# A nanobody against an FeS cluster biogenesis domain-containing protein

The target is an FeS cluster biogenesis domain-containing protein: MSADTTTEQITSDGIVLTDAAALKVKALLAAEGREDLTLRVAVQPGGCSGLRYQLFFDDRSLDGDVTKDFNGVGVVTDRMSSPYLGGATIDFVDTIEKQGFTIDNPNAGSSCACGDSFS

The starting nanobody, numbered sequentially rather than by an antibody scheme: QVQLVESGGGMVQPGGSLRLSCAASGFIIFASTMHWVRRAPGKGPEWVSTIEGLFGETSYADSVEGRFTISRDNAKNTLYLQMNSLKPEDTALYYCAKHKRGYPDDELAYWGQGTQVTVSS

In silico complex, binder last:
């Protein structure tokens, strides 16, 4: 990498859901028979810093929701959360040491000194 | 419809271990924020532990940190509380709890019947 080239850039288009995550979400929704649900990503406010991310299934349509489709999985963020999530990637990992959903947010800020928020 | 059934309680001596289970139906436990709450004789409810949503982040009350472990098994749709190094003050009726809807800020609305844990010599 030369000094004139930055390592990969974050997209400004919002959240990305990987194929692995989308496949796992589809499997979960099919198992419950609720393919009508969407996957909501929310940023929970922290004190003076630190954001906590939440990932859950939701049946609501809220004012200002932003929706994006990933292989048939509807992903929804509220308008207040969207700016903090630009370029973030949600993945599903399934290894011996870890099985679960993860989020990699290149725009994440520093943790709050208050210590109440924890991810 | 949502149902929660706790089990695994019993009588143990101080220092003993128990593993509580909470069998869930009517929703996917892996996708839900779930809590363990206990009620000791003559006292109000006390939060014990939480596992949050699809990311699965865990948290614990100070009184149980390092001794209790919350976990879940997606295949069995079951929540667990592994309780080690039990003390007499852990004696209580233990409940698992779920929010009314899937979002974590909603009110807690579903509770099981509870499972009794008694720690005494």

All structures and binding outcomes here are computed predictions, not measurements.

## CDR2 and CDR3 against the target's strands

Step 1 puts valine in place of the binder's Leu54, isoleucine in place of Phe55 and phenylalanine in place of Tyr103. The modeling suggests that this greatly loosens binding, so the starting design remains the parent sequence. There, binder Leu54 and Phe55 cover a largely hydrophobic surface around target Leu55 and Phe101, while Tyr103 lies against target Phe56, Asp58 and Arg60. The variant cannot be placed reliably, and no single replacement can be blamed.

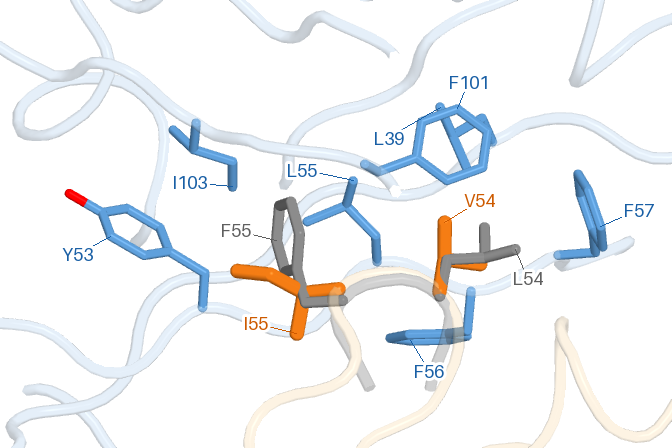
Valine and isoleucine at binder positions 54 and 55 near target Leu55, Phe57 and Phe101, with old side chains gray, new ones orange and target residues blue. Each close-up shows one of several predicted models, with close polar atoms joined by dashes; the discussion ignores those that don't recur across predictions.

Step 2 puts tyrosine in place of binder Gly102. This variant is predicted to bind better and becomes the parent sequence. Glycine only grazes the target, whereas tyrosine rests against target Glu32, Leu37 and Phe57 and hydrogen-bonds to the glutamate. A ring with a polar tip seems well suited to this mixed surface. Binder Glu52 also gains a hydrogen bond to target Gln54, and binder Asp105 a salt bridge to target Arg60.

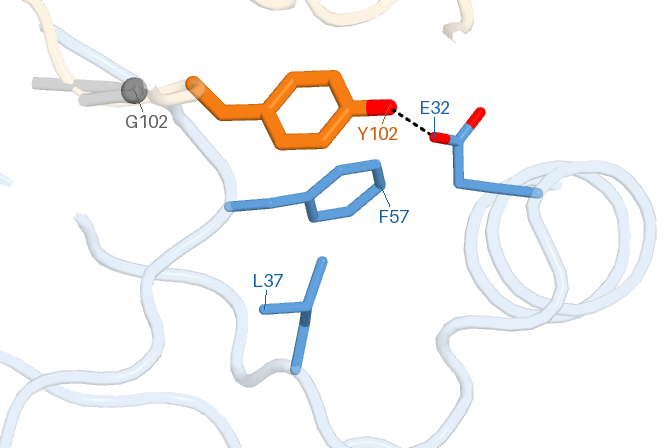
Tyrosine in place of binder Gly102, with target Glu32, Leu37 and Phe57.

After step 3, with histidine in place of binder Gly26, asparagine in place of Phe55 and tyrosine in place of Glu57, predicted binding is much as before, and the parent sequence stays. Asparagine gives up the phenylalanine's broad packing, and histidine finds no lasting partner. The new tyrosine lies against target Arg52 and Asp116, which may offset the loss.

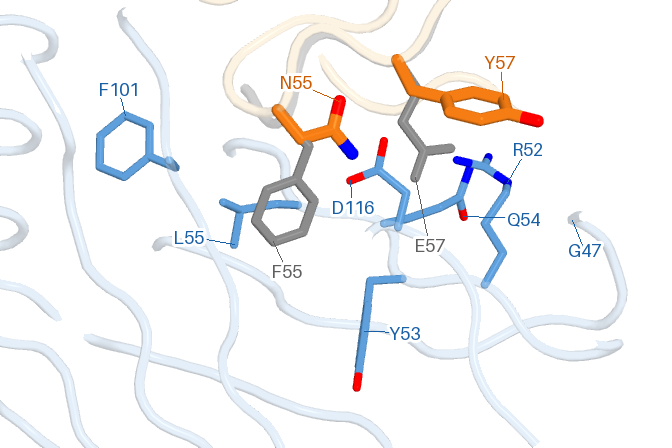
Asparagine and tyrosine at binder positions 55 and 57, with target Arg52, Tyr53, Phe101 and Asp116.

Step 4 evaluates tyrosine in place of binder Leu54, phenylalanine in place of Tyr103 and proline in place of Asp105. This design is predicted to bind far more weakly than the parent sequence and is dropped. With no dependable pose, I can only suggest that tyrosine fits poorly in the leucine's site, and note that proline cannot form the salt bridge to target Arg60.

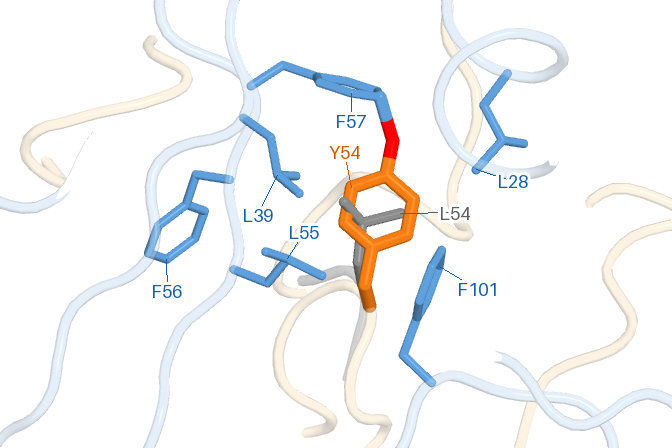
Tyrosine in place of binder Leu54, with target Leu55, Phe56, Phe57 and Phe101.

## The target's helix and the polar rim

Step 5 puts leucine in place of binder Ile28. The modeled complex suggests no real change in binding, and the parent sequence stands. Both residues lean on Leu28 and Glu32 of the target's helix and hydrogen-bond to that glutamate through their backbone. Leucine also reaches target Ala31, to no evident benefit.

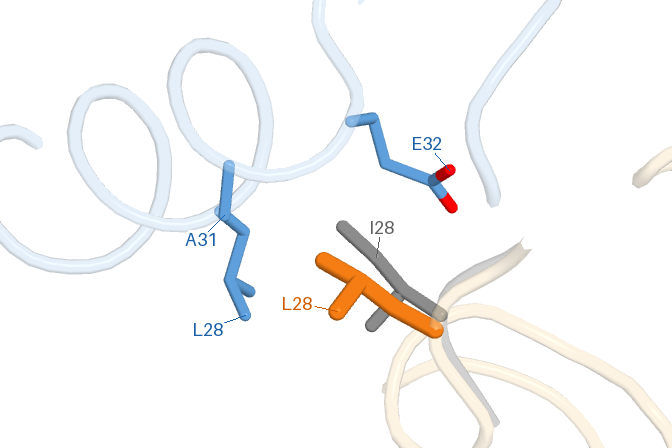
Leucine in place of binder Ile28, with target Leu28, Ala31 and Glu32.

Step 6 puts lysine in place of binder Ile28 and tyrosine in place of Glu52. The variant is expected to bind worse and is set aside. Lysine keeps the backbone hydrogen bond but loses the helix packing, and forms no salt bridge with target Glu32. Tyrosine forfeits the salt bridge to target Arg52 and the hydrogen bond to target Gln54. Either replacement could be responsible.

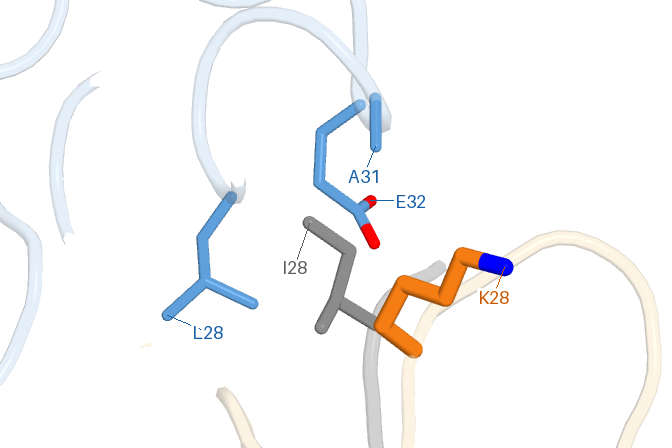
Lysine in place of binder Ile28, with target Leu28, Ala31 and Glu32.

After step 7, with glutamate in place of binder Arg101 and leucine in place of Tyr103, predicted binding is looser, and neither is kept. The arginine only brushes target Asp59, but the tyrosine covers target Phe56, Asp58 and Arg60. Neither new residue holds a contact, and the whole binder shifts. Losing the tyrosine's support is a plausible cause, though the charge reversal near target Asp59 may contribute.

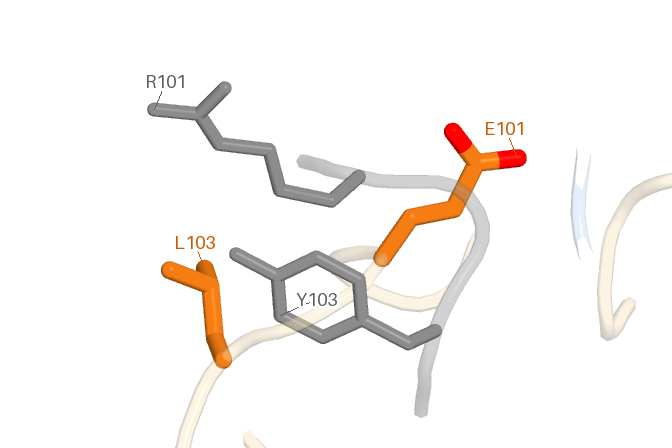
Leucine in place of binder Tyr103 and glutamate in place of Arg101, with the old binder laid onto the new pose.

## Along the strands and around Phe101

Step 8 evaluates asparagine in place of binder Ile28 and valine in place of both Phe30 and Phe55. Computed binding is far weaker than for the parent sequence, which stays. Binder Val30 touches target Leu28 instead of Phe92, Gln99 and Phe101, and binder Val55 retains only target Leu55. Asparagine also packs less against the helix. The combined loss of buried surface probably explains the drop.

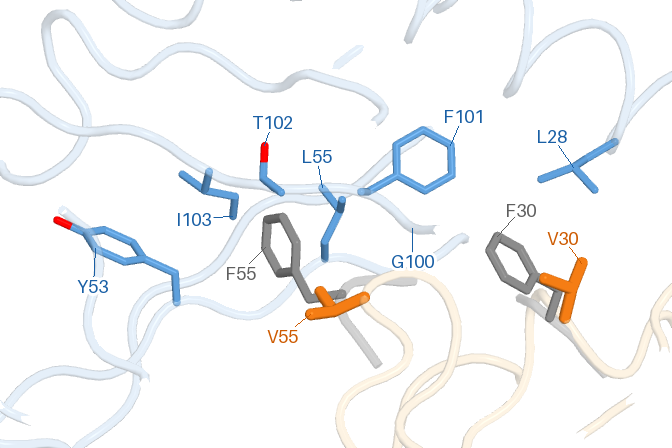
Valines in place of binder Phe30 and Phe55, with target Leu28, Leu55, Phe101 and Ile103.

Step 9 puts glycine in place of binder Glu57. The modeled complex suggests that this loosens binding, so it is not adopted. The glutamate only skims target Arg52 and Tyr53, so its own contacts explain little. Elsewhere, binder Leu54 switches its backbone hydrogen bond from target Leu55 to Phe101, and the salt bridge to target Arg60 disappears, hinting at an indirect effect.

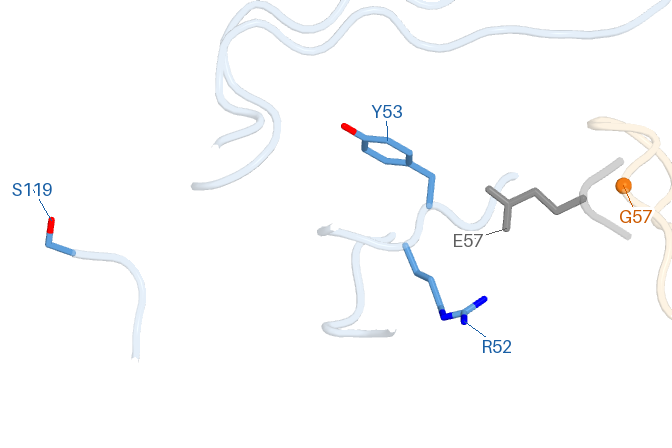
Glycine in place of binder Glu57, with target Arg52, Tyr53 and Ser119.

Step 10 puts asparagine in place of binder Glu57. This variant is predicted to bind about equally well, leaving the parent sequence unchanged. Asparagine hydrogen-bonds to the backbone of target Tyr53 and meets target Asp116. These contacts bring no net gain, but the negative charge here appears dispensable.

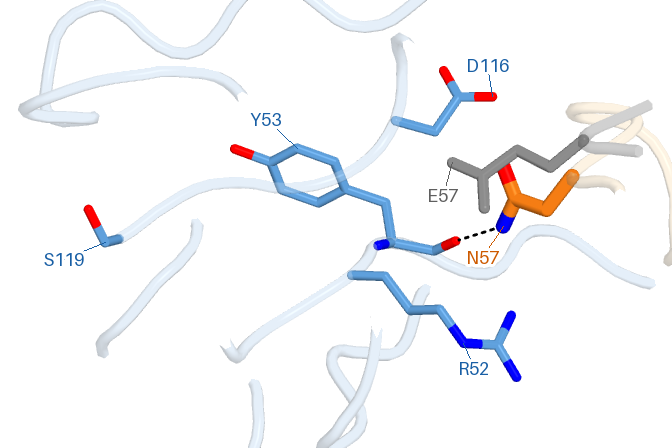
Asparagine in place of binder Glu57, with target Arg52, Tyr53 and Asp116.

After step 11, with histidine in place of binder Leu54, the nanobody is expected to bind far more loosely, and leucine stays. No trustworthy pose emerges, but this time position 54 changes alone. Leucine nestles among target Leu55, Phe56, Phe57 and Phe101, a greasy site that presumably suits neither the polarity nor the flat shape of an imidazole.

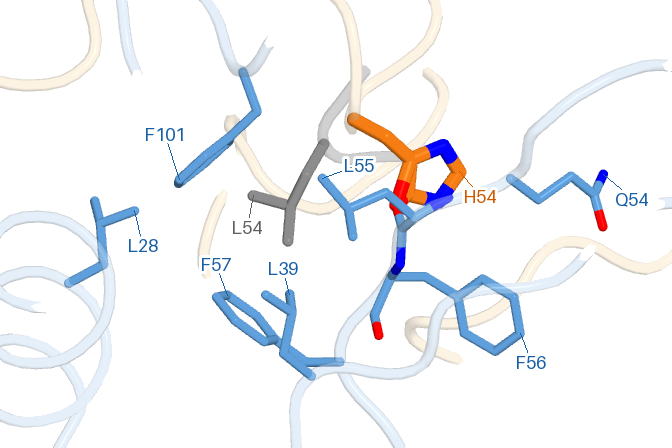
Histidine in place of binder Leu54, with target Leu55, Phe56, Phe57 and Phe101.

Step 12 evaluates tyrosine in place of binder Phe30 and methionine in place of Phe55. This design is predicted to bind more weakly and is discarded. Tyrosine keeps target Phe92 and Phe101 while trading Gln99 for Lys24 and Leu28. Methionine holds target Leu55, Phe101 and Ile103 but lets go of Tyr53, Gln54, Ile90 and Thr102. Polar links to target Gln54 and Arg60 also vanish, so the cause may be distributed.

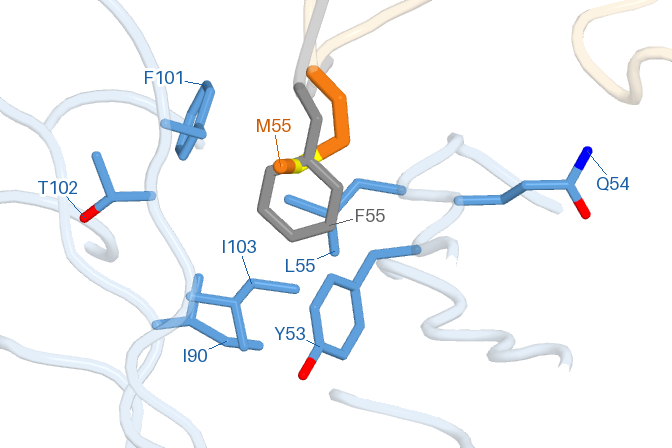
Methionine in place of binder Phe55, with target Tyr53, Leu55, Phe101 and Ile103.

## The target's surface from Phe56 to Arg60

Step 13 puts phenylalanine in place of binder Ala31. The modeled complex suggests much looser binding, and alanine is retained. Alanine touches target Phe57, while the ring also reaches target Leu28, Leu29, Glu32 and Leu37. Binder Tyr102, however, stops packing against target Glu32. I read the added contacts as crowding in a space that the tyrosine already uses.

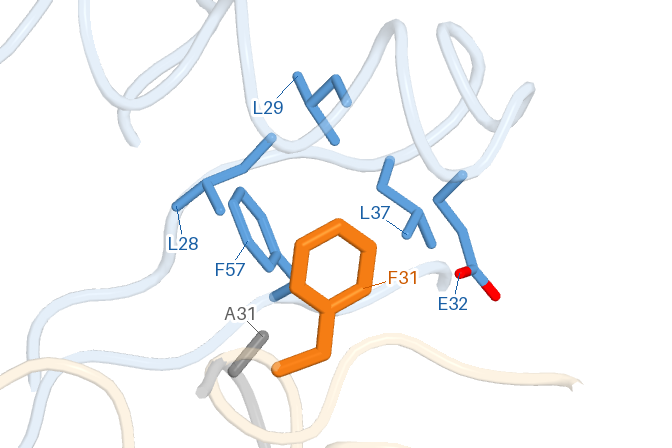
Phenylalanine in place of binder Ala31, with target Leu28, Leu29, Glu32, Leu37 and Phe57.

Step 14 puts glutamine in place of binder Tyr103. The variant is expected to bind about as well as the parent sequence and is not carried forward. Glutamine preserves the packing against target Phe56, Asp58 and Arg60 and adds hydrogen bonds to target Asp58 and Asp59. A long polar side chain can apparently stand in for the ring at this charged edge.

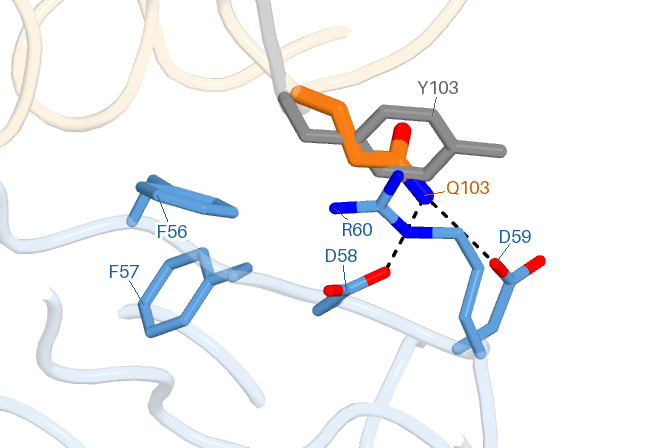
Glutamine in place of binder Tyr103, with target Phe56, Asp58, Asp59 and Arg60.

## Across the three CDR loops

After step 15, with leucine in place of binder Ile28 and proline in place of Gly53, predicted binding is tighter, and both enter the parent sequence. Leucine repeats the isoleucine's contacts and is neutral alone in step 5, which points to the proline. Where glycine hardly meets the target, proline sits against target Phe56 and may stiffen CDR2. The gain comes even though binder Leu54 loses target Phe56 and its backbone bond to target Leu55, and binder Glu52 loses its bond to target Gln54.

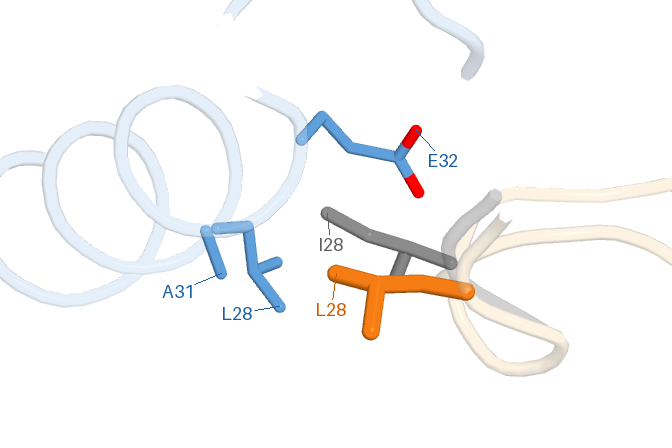
Leucine in place of binder Ile28, beside target Leu28, Ala31 and Glu32.

Step 16 evaluates tyrosine in place of binder Ser32, leucine in place of Phe55 and glycine in place of Glu57. This design is computed to bind more strongly and becomes the parent sequence. Serine has no stable contact, whereas tyrosine hydrogen-bonds to target Glu32. Leucine covers the same target residues as the phenylalanine, and binder Leu54 regains target Phe56. Glycine, unfavorable alone in step 9, merely grazes target Arg52 and may be a passenger. The new hydrogen bond is an attractive explanation, but nothing isolates it.

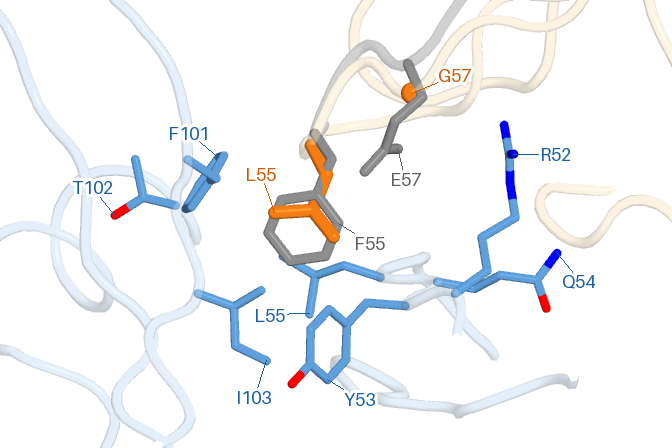
Leucine and glycine at binder positions 55 and 57, with target Arg52, Tyr53, Leu55 and Phe101.

Step 17 puts valine in place of binder Ile29 and arginine in place of Tyr103. The modeled complex suggests essentially unchanged binding, so the parent sequence stays. Neither residue at position 29 engages the target steadily. Arginine keeps the tyrosine's partners, target Phe56, Asp58 and Arg60, and the nearby aspartate may temper repulsion between the two arginines.

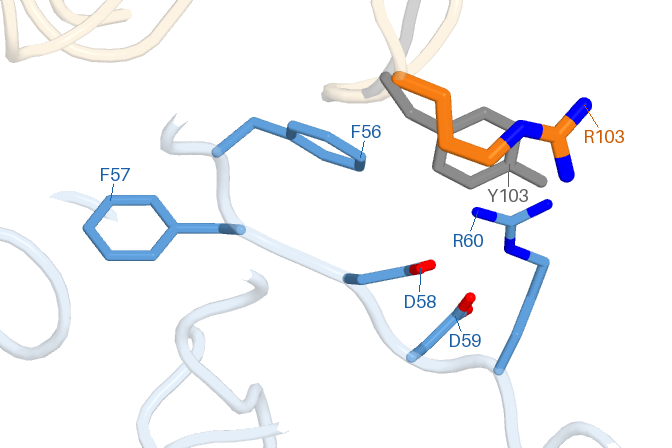
Arginine in place of binder Tyr103, with target Phe56, Asp58 and Arg60.

Step 18 puts tyrosine in place of binder Leu54, isoleucine in place of Leu55 and valine in place of Thr58. The variant is predicted to bind far worse and is dropped. Tyrosine additionally reaches target Leu28, and the valine's backbone hydrogen-bonds to target Arg52. But isoleucine loses target Tyr53, Gln54 and Thr102, binder Ala31 leaves target Phe57, and binder Tyr32 loses its hydrogen bond. The larger ring may push CDR1 away, though the replacements cannot be separated.

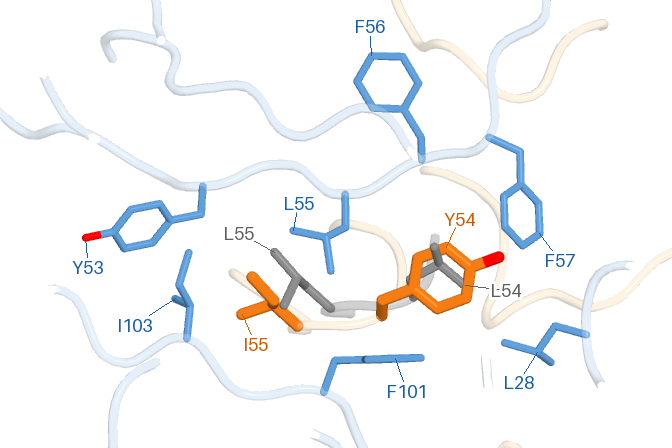
Tyrosine and isoleucine at binder positions 54 and 55, with target Leu28, Leu55, Phe57 and Phe101.

## The whole interface

The best design comes from step 16 and is predicted to bind far better than the starting nanobody. It carries Leu28, Tyr32, Pro53, Leu55, Gly57 and Tyr102 as its replacements.

Its sequence is: QVQLVESGGGMVQPGGSLRLSCAASGFLIFAYTMHWVRRAPGKGPEWVSTIEPLLGGTSYADSVEGRFTISRDNAKNTLYLQMNSLKPEDTALYYCAKHKRYYPDDELAYWGQGTQVTVSS

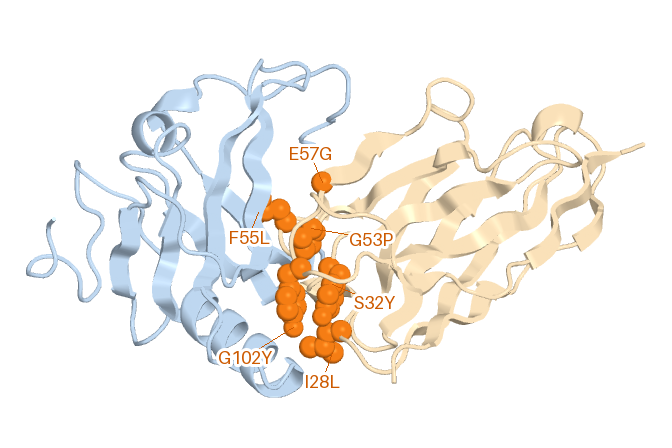
The final complex, with the target pale blue, the binder pale orange and side chains that differ from the start as orange spheres.

The predictions favor a hydrophobic CDR2 tip on the target's strands around Leu55, Phe56, Phe57 and Phe101. Binder position 54 is best left as leucine: every design that alters it fares far worse, although only histidine is tested alone. Proline appears to suit position 53, and leucine or phenylalanine gives broad coverage at 55. Valine, isoleucine and methionine at 55 occur only in poorer designs and asparagine in a neutral one, always alongside other replacements.

Toward the target's helix, the predictions favor leucine or isoleucine at binder position 28, phenylalanine at 30 and a small residue at 31, where a bulky ring is best avoided. Tyrosines at binder positions 102 and 32 hydrogen-bond to target Glu32, with the clearer evidence for 102.

At the polar rim, the favored design keeps binder Glu52 and Asp105 paired with target Arg52 and Arg60. Binder position 103 accepts tyrosine, glutamine or arginine, all long with polar ends, while leucine loses contact in the one design that has it. Glycine at 57 is not favored on its own. Throughout, the predictions reward side chains that fit without displacing their neighbors more reliably than those that simply add contacts.